Fitting a minibinder to a GAF domain

A surface that mixes greasy side chains with charged ones poses an awkward chemical problem. Covering the greasy parts frees them from water, but covering a charge takes away water that it would rather keep. Our target, a GAF domain-containing protein from Oxalobacteraceae, presents such a mixture across a helix and its neighbouring strands and loops.

The target sequence is: MNQNLMLSQSLYEMRPEEASILSSAIAARVPFSMFSVLAVDWEKHLVRRMFSTDVVNYPVGGEKKLMDTDWAAHAIGRGEVFFASTQQSMAAAFADYSLLSSLGLKFAMNVPIRQNGKTCITLNLLREMEEFTPYDGCEVLRVFGQWFSKLNSNQNQTT

The starting binder, 87 residues long, is: MKINENFMADFTEERLSMLTIEMLMELLKGLSKEPKNKKSAAIVFKMLVEKVGGDPEKVKEMMAKEVKDPKVLKNIKKAKKEYEKNQ

Predicted complex (target, then binder):
Amino acid sequence: MNQNLMLSQSLYEMRPEEASILSSAIAARVPFSMFSVLAVDWEKHLVRRMFSTDVVNYPVGGEKKLMDTDWAAHAIGRGEVFFASTQQSMAAAFADYSLLSSLGLKFAMNVPIRQNGKTCITLNLLREMEEFTPYDGCEVLRVFGQWFSKLNSNQNQTT
Amino acid sequence: MKINENFMADFTEERLSMLTIEMLMELLKGLSKEPKNKKSAAIVFKMLVEKVGGDPEKVKEMMAKEVKDPKVLKNIKKAKKEYEKNQ
């Protein structure tokens, strides 16, 4: 039995309040207008939204098929942080670009979280005014690491 | 912004592998501002070597294009030496 699988299962079961704490912790370091968490279902070749700061436009439980896009190739397939900072790159990366554009969202950063060499979730940030930087990506991963470590400590101290 | 050993404490090698080449170069540059960060700089140097296909001279060359400060370049060379000690 691969012991790493036990840790990866808890991320697929992230609770809304846990995701909200992560969202707030990220926002304190890397400002965004919209944040979401997508879970990768490798068996069905789709992503499913686990959390969204805009449930009206991007409801929890929404699904879409994995496509050969720049976003899918980097964030999900290669497990690397993905940036889109131009109209062209945003439109190429996101099938829902017309909705993103109508909301004024011009810049994106998608941060994968891998377990055992596979992306299990992505942390997705969008905003209106400034491109995301390489340093911003480092900060999101650092905040995730702190949040995940605290989450595991709290589960071990269940009283 | 201070990229140092405390900043790096929240990264595993798996999480470092998710960074782009540009992100790893930013970390190496920041760590190399001070020689005391040599161990973390060597880890980031190793990750960059893996990203460019196993060529540490290519990493040194890439950093020399981006970094003007001779002190930072000296510390990058020390990070390369520390990386080589562990091969």

All structures and binding effects here are model predictions, and none comes from an experiment. Each trial makes one or two swaps in the baseline, meaning the best design so far, and is compared with it.

We begin with E14M/S17Q in the binder's first helix, where E14 lies against target R114 and S17 hydrogen-bonds to it. Does the pair make a worse binder than the baseline? Yes, it is predicted to bind worse. M14 only grazes R114, while Q17 loses the hydrogen bond and just brushes target G79. A looser hold on the arginine is a plausible cause, though the swaps cannot be judged separately.

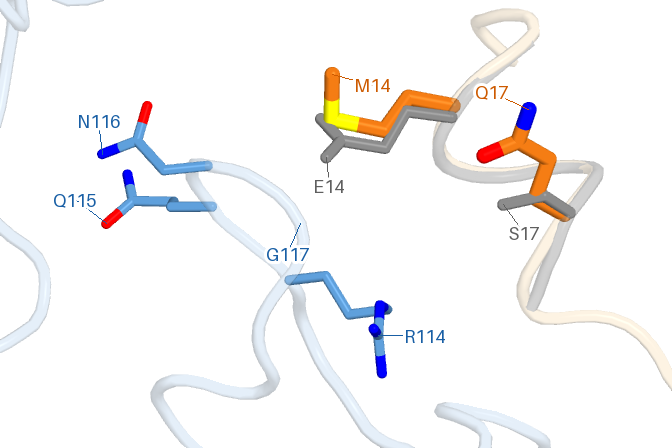
E14M/S17Q near target R114, Q115 and N116, with old side chains in gray, new ones in orange and target residues in blue. Dashes in these pictures mark polar contacts in a single prediction; a bond that most other predictions lack is treated as absent in the text.

Next is F11K/M18I. Binder F11, in a loop, rests on target C138, L141 and R142. Binder M18, in the first helix, touches target P112, I113, R114 and L141 and makes a backbone hydrogen bond with V81. Which binds more tightly, variant or baseline? The baseline, by a wide predicted margin. The variant cannot be placed reliably on the target. Lysine would bring a positive charge near R142, and branched isoleucine may fit poorly where flexible methionine lay, so either could be responsible.

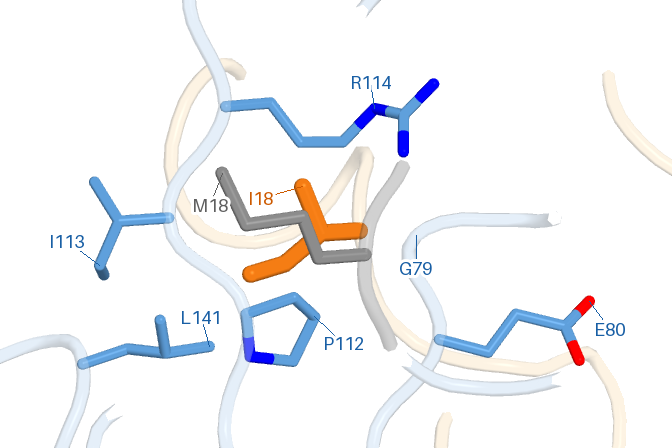
M18I among target P112, I113, R114 and L141.

Binder L19, in the loop after the first helix, sits against target L141. Is L19K expected to raise or lower affinity? It is expected to lower it sharply, and no convincing complex emerges. Leucine against leucine is a simple hydrophobic contact, and a charged lysine is probably costly to bury there.

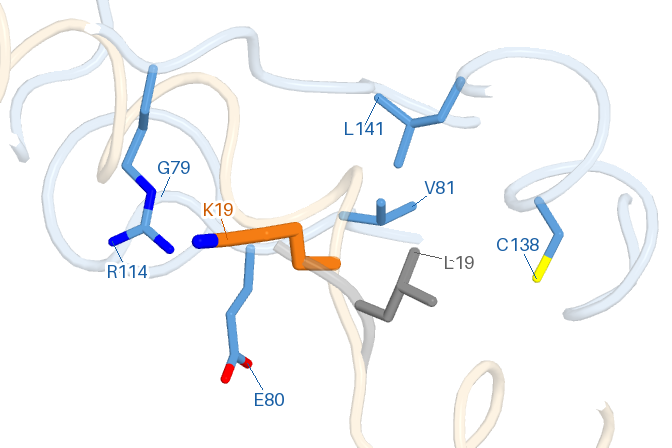
L19K, with the variant laid onto the earlier design's pose, near target V81, C138 and L141.

Binder E22, in the second helix, only skims target P134. What is the verdict on E22Q? Neutral: predicted binding is about level, and the baseline stays. Q22 settles more fully against P134, while binder M18 loses touch with target L141. The negative charge seems to matter little here.

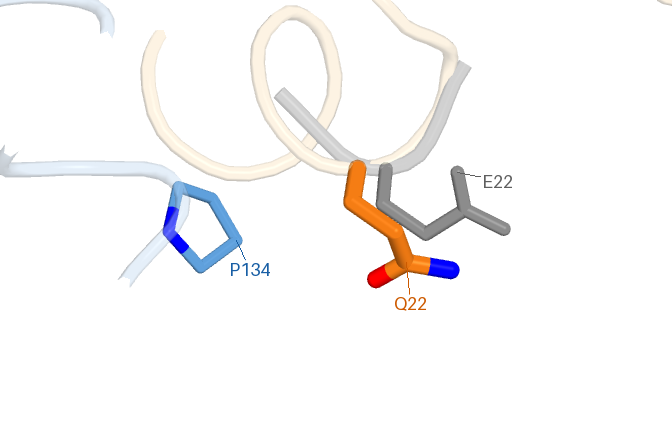
E22Q beside target P134.

Now take E14Q/M23L. Binder E14 touches target R114, and M23, in the second helix, nestles among target V81, F83, P134, G137 and C138. Is the pair favourable or unfavourable? Strongly unfavourable, by prediction, with no dependable binding arrangement. Both swaps look conservative, but one removes a charge beside an arginine and the other reshapes a closely surrounded side chain. This trial alone cannot separate them.

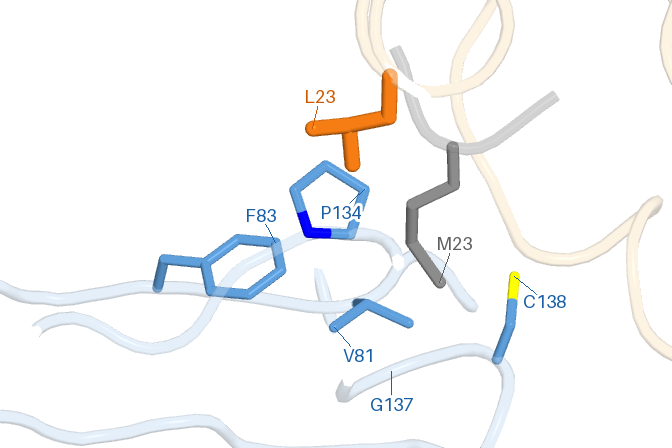
M23L, from the E14Q/M23L pair, among target V81, F83, P134, G137 and C138.

Does M23L by itself, in that same hydrophobic hollow, damage the interface? Yes, predicted binding suffers badly, and again the binder's position is uncertain. This swap is enough to account for the previous result, leaving the effect of E14Q unknown. Leucine is greasy too, so the likely issue is shape: it forks where methionine extends as a slim, flexible chain.

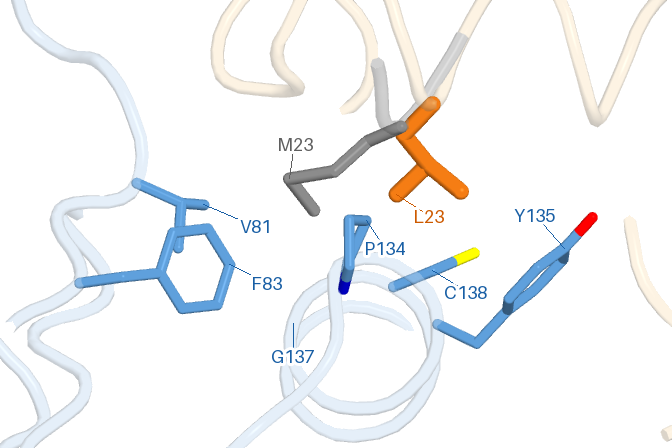
M23L alone, with target V81, F83, P134 and C138.

Binder D10, in the opening loop, forms a salt bridge with target R142 and a hydrogen bond with Q146. Is the binder worse after D10F? Yes, it is modelled to bind worse. F10 lies on target G145 and makes neither polar bond. Despite some contacts gained elsewhere, binder I3 and F7 come away from target Y135, and F7 also leaves C138. The purely hydrophobic ring apparently does not repay these losses.

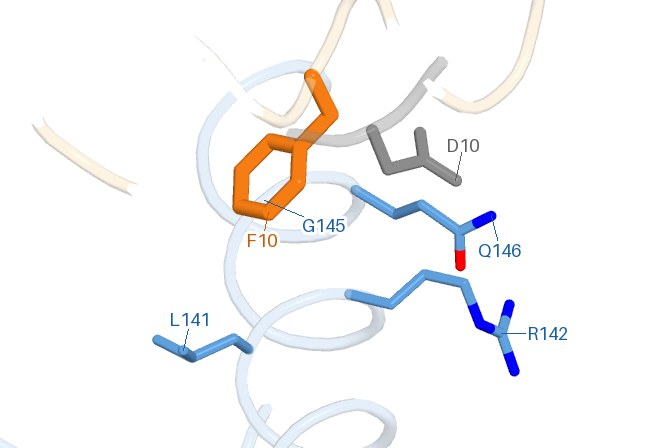
D10F near target R142, G145 and Q146.

Near the binder's N-terminus, I3 leans on target Y135. Which binds more tightly, the I3Y variant or the baseline? The variant is predicted to, and it becomes the baseline. Y3 still meets Y135. Elsewhere, binder E26 picks up target P134, while binder M23 and L27 lose C138. An aromatic partner may suit the target's tyrosine, but these mixed changes do not clearly explain the gain.

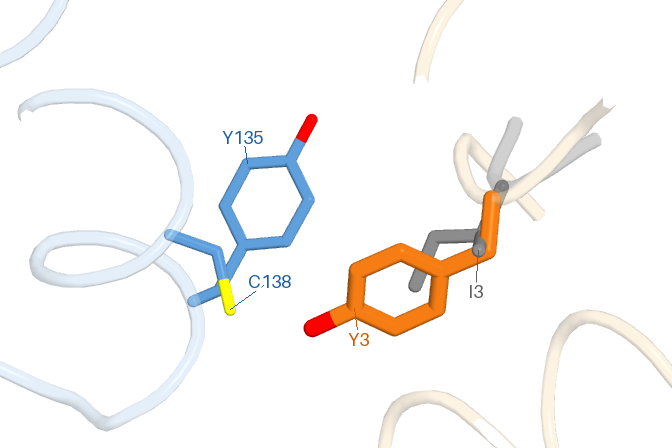
I3Y beside target Y135 and C138.

Binder R15, in the first helix, lies against target F144. Should R15L enhance affinity or reduce it? It is expected to enhance it, so the baseline now carries I3Y/R15L. L15 touches the same phenylalanine. Leucine probably supplies the hydrophobic contact of arginine's stem without holding a charge against a greasy patch.

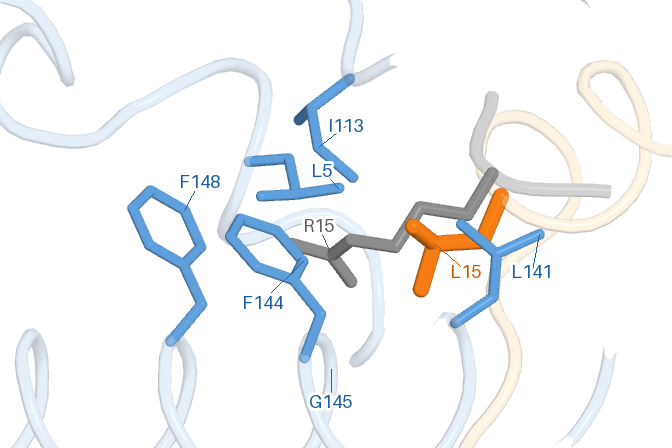
R15L near target I113, L141, F144 and F148.

In D10Y/T20H, binder D10 starts with its bonds to target R142 and Q146, and the loop residue T20 lightly brushes target E80 and V81. What verdict does this pair earn? Unfavourable: predicted binding drops steeply. Y10 rests on target G145 and Q146, and H20 presses against E80 and V81, hydrogen-bonding to the V81 backbone. Binder E14 gains contact with target R114, but S17 loses its bond to it and E26 leaves target P134. The bulkier histidine may push the binder out of register, though neither swap is isolated.

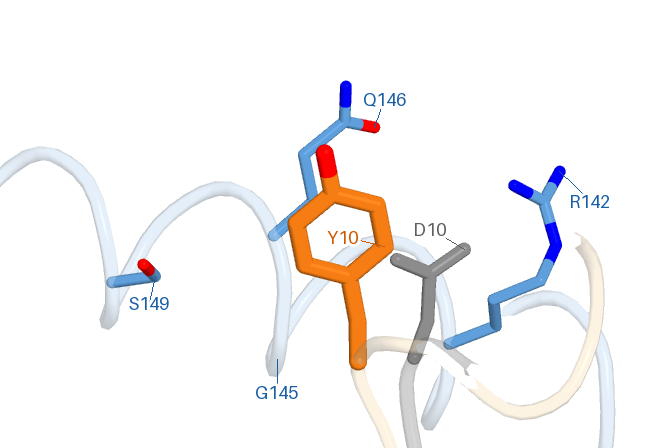
D10Y, from the D10Y/T20H pair, near target R142, G145, Q146 and S149.

Y3I/D10Y restores isoleucine where binder Y3 touches target Y135, and replaces the aspartate bonded to target R142 and Q146. Is this favourable or unfavourable? Favourable, the prediction says, and the new baseline is the starting binder with D10Y/R15L. I3 keeps the Y135 contact, and Y10 stretches along target G145, Q146 and S149. Binder M1 trades its side contact with Y135 for a backbone hydrogen bond and reaches R142, and binder E14 meets R114, while binder F11 and M18 let go of C138 and L141, respectively.

Glycine has no side chain, so target G145 may leave room for a ring, with tyrosine's hydroxyl suiting the polar residues nearby. The credit belongs to the pair, however. The result casts suspicion on T20H in the previous trial, although position 3 also differs between the two.

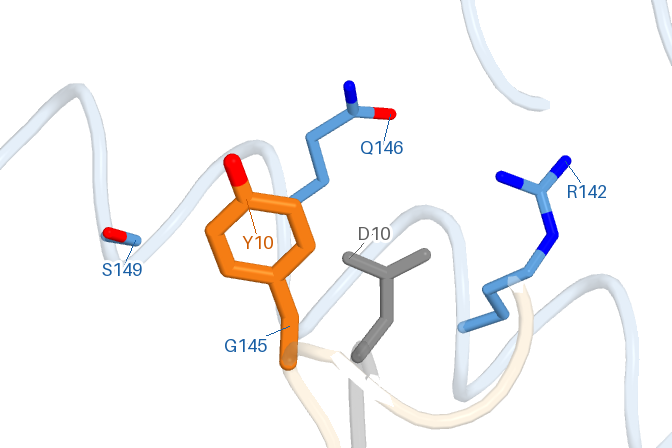
D10Y, from the Y3I/D10Y pair, near target R142, G145, Q146 and S149.

With binder Y10 lying along target G145, Q146 and S149, does Y10H damage the interface? No, predicted binding holds about steady, and the baseline keeps its tyrosine. H10 covers the same residues. Both rings carry polar atoms, which may distinguish them from phenylalanine, though that was tried in an earlier baseline.

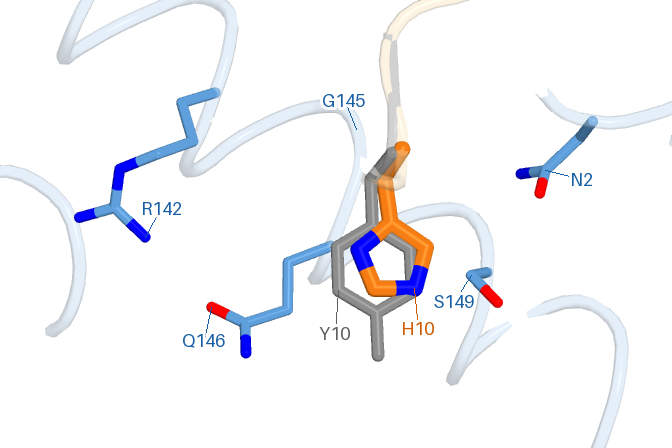
Y10H near target G145, Q146 and S149.

Back at binder M23, surrounded by target V81, F83, P134, G137 and C138, does M23E make a worse binder? Yes, far worse by prediction, and no trustworthy complex is found. Glutamate has an unbranched stem like methionine, but would put a charge in a hollow with no positive partner. Together with M23L, this suggests that both shape and hydrophobicity count.

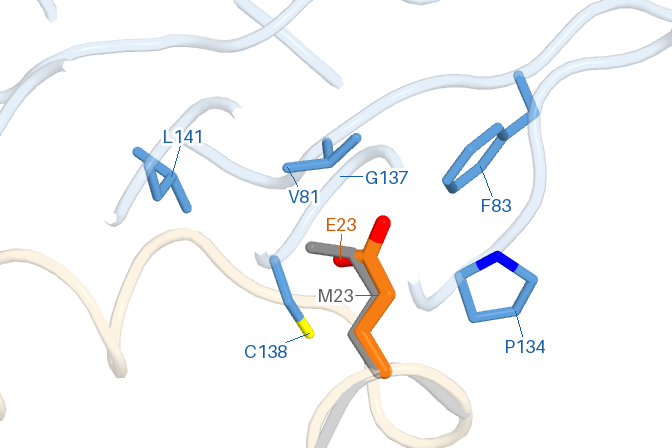
M23E, with the variant laid onto the earlier design's pose, among target V81, F83, P134 and C138.

E14M/L27R changes binder E14, beside target R114, and binder L27, which touches target C138 from the second helix. Which binds more tightly, this variant or the baseline? The baseline is predicted to, by far, and the variant's placement is unresolved. Arginine may be too large and charged for the spot beside C138. But E14M also featured in an earlier setback, so L27R cannot take sole blame.

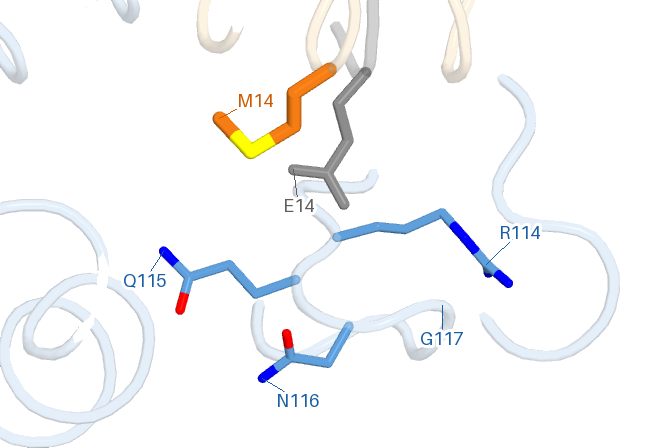
E14M, from the E14M/L27R pair, near target R114, Q115 and N116.

Binder F7, in the opening loop, spreads across target Y135, C138, E139 and R142. Is F7P expected to help or hurt affinity? It is expected to hurt it greatly, leaving no well-defined complex. Proline removes the broad aromatic surface and constrains the backbone, and either change could unseat the loop.

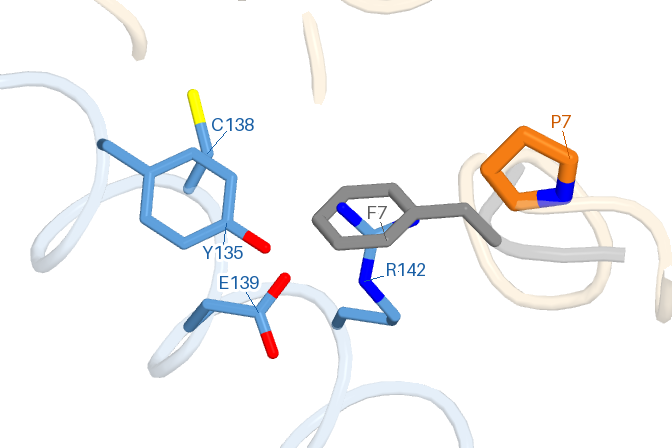
F7P near target Y135, C138, E139 and R142.

What verdict goes to E14Y, a lone swap of the binder glutamate that lies against target R114? Unfavourable, with a large fall in predicted binding. Y14 reaches target Q3 and L7 and hydrogen-bonds to the R114 backbone, while binder S17 loses its bond to R114. The new contacts evidently do not compensate. Glutamate may suit this spot because its charge complements the arginine, although no salt bridge is modelled between them.

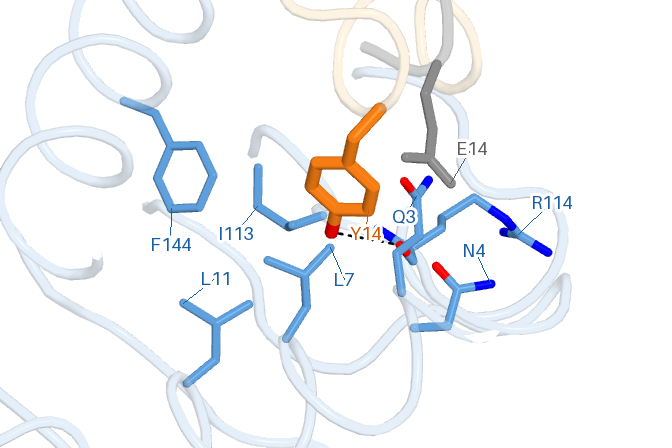
E14Y, with the old binder laid onto the new pose, near target Q3, L7 and R114.

The best design overall is the starting binder with D10Y/R15L. It is predicted to bind far better than the start, and its interface is modelled with confidence.

Its sequence is: MKINENFMAYFTEELLSMLTIEMLMELLKGLSKEPKNKKSAAIVFKMLVEKVGGDPEKVKEMMAKEVKDPKVLKNIKKAKKEYEKNQ

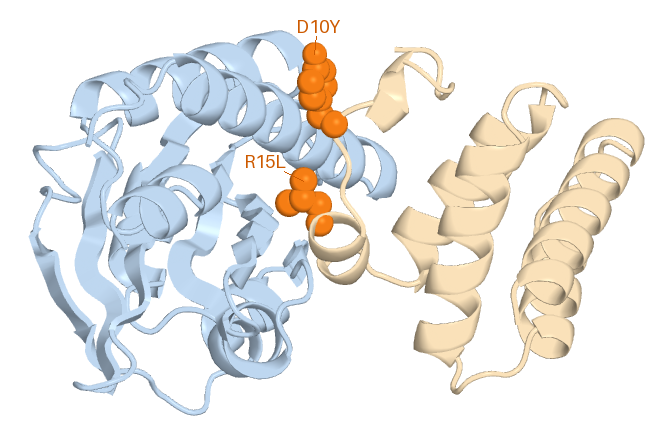
The whole final complex, with the target in pale blue, the binder in pale orange and side chains that differ from the start as orange spheres.

For this target, the predictions favour a hydrophobic centre with carefully matched shapes: binder M23 in the hollow by target V81 and F83, L19 against target L141, L15 against target F144, and F7 across the helix from target Y135 to R142. Binder F11, M18 and L27 add to that surface, though they were changed only in pairs.

Around the centre, the predictions favour a ring with polar character, tyrosine or histidine, at binder position 10 over target G145, Q146 and S149. They also favour keeping binder E14 and S17 beside target R114, and probably the small T20 by target V81. There is more freedom at binder position 3, where isoleucine or tyrosine meets target Y135, and at position 22, which takes glutamate or glutamine. The changes to avoid are charges in the hydrophobic centre, leucine's branch at 23, proline at 7 and a bulky ring at 14.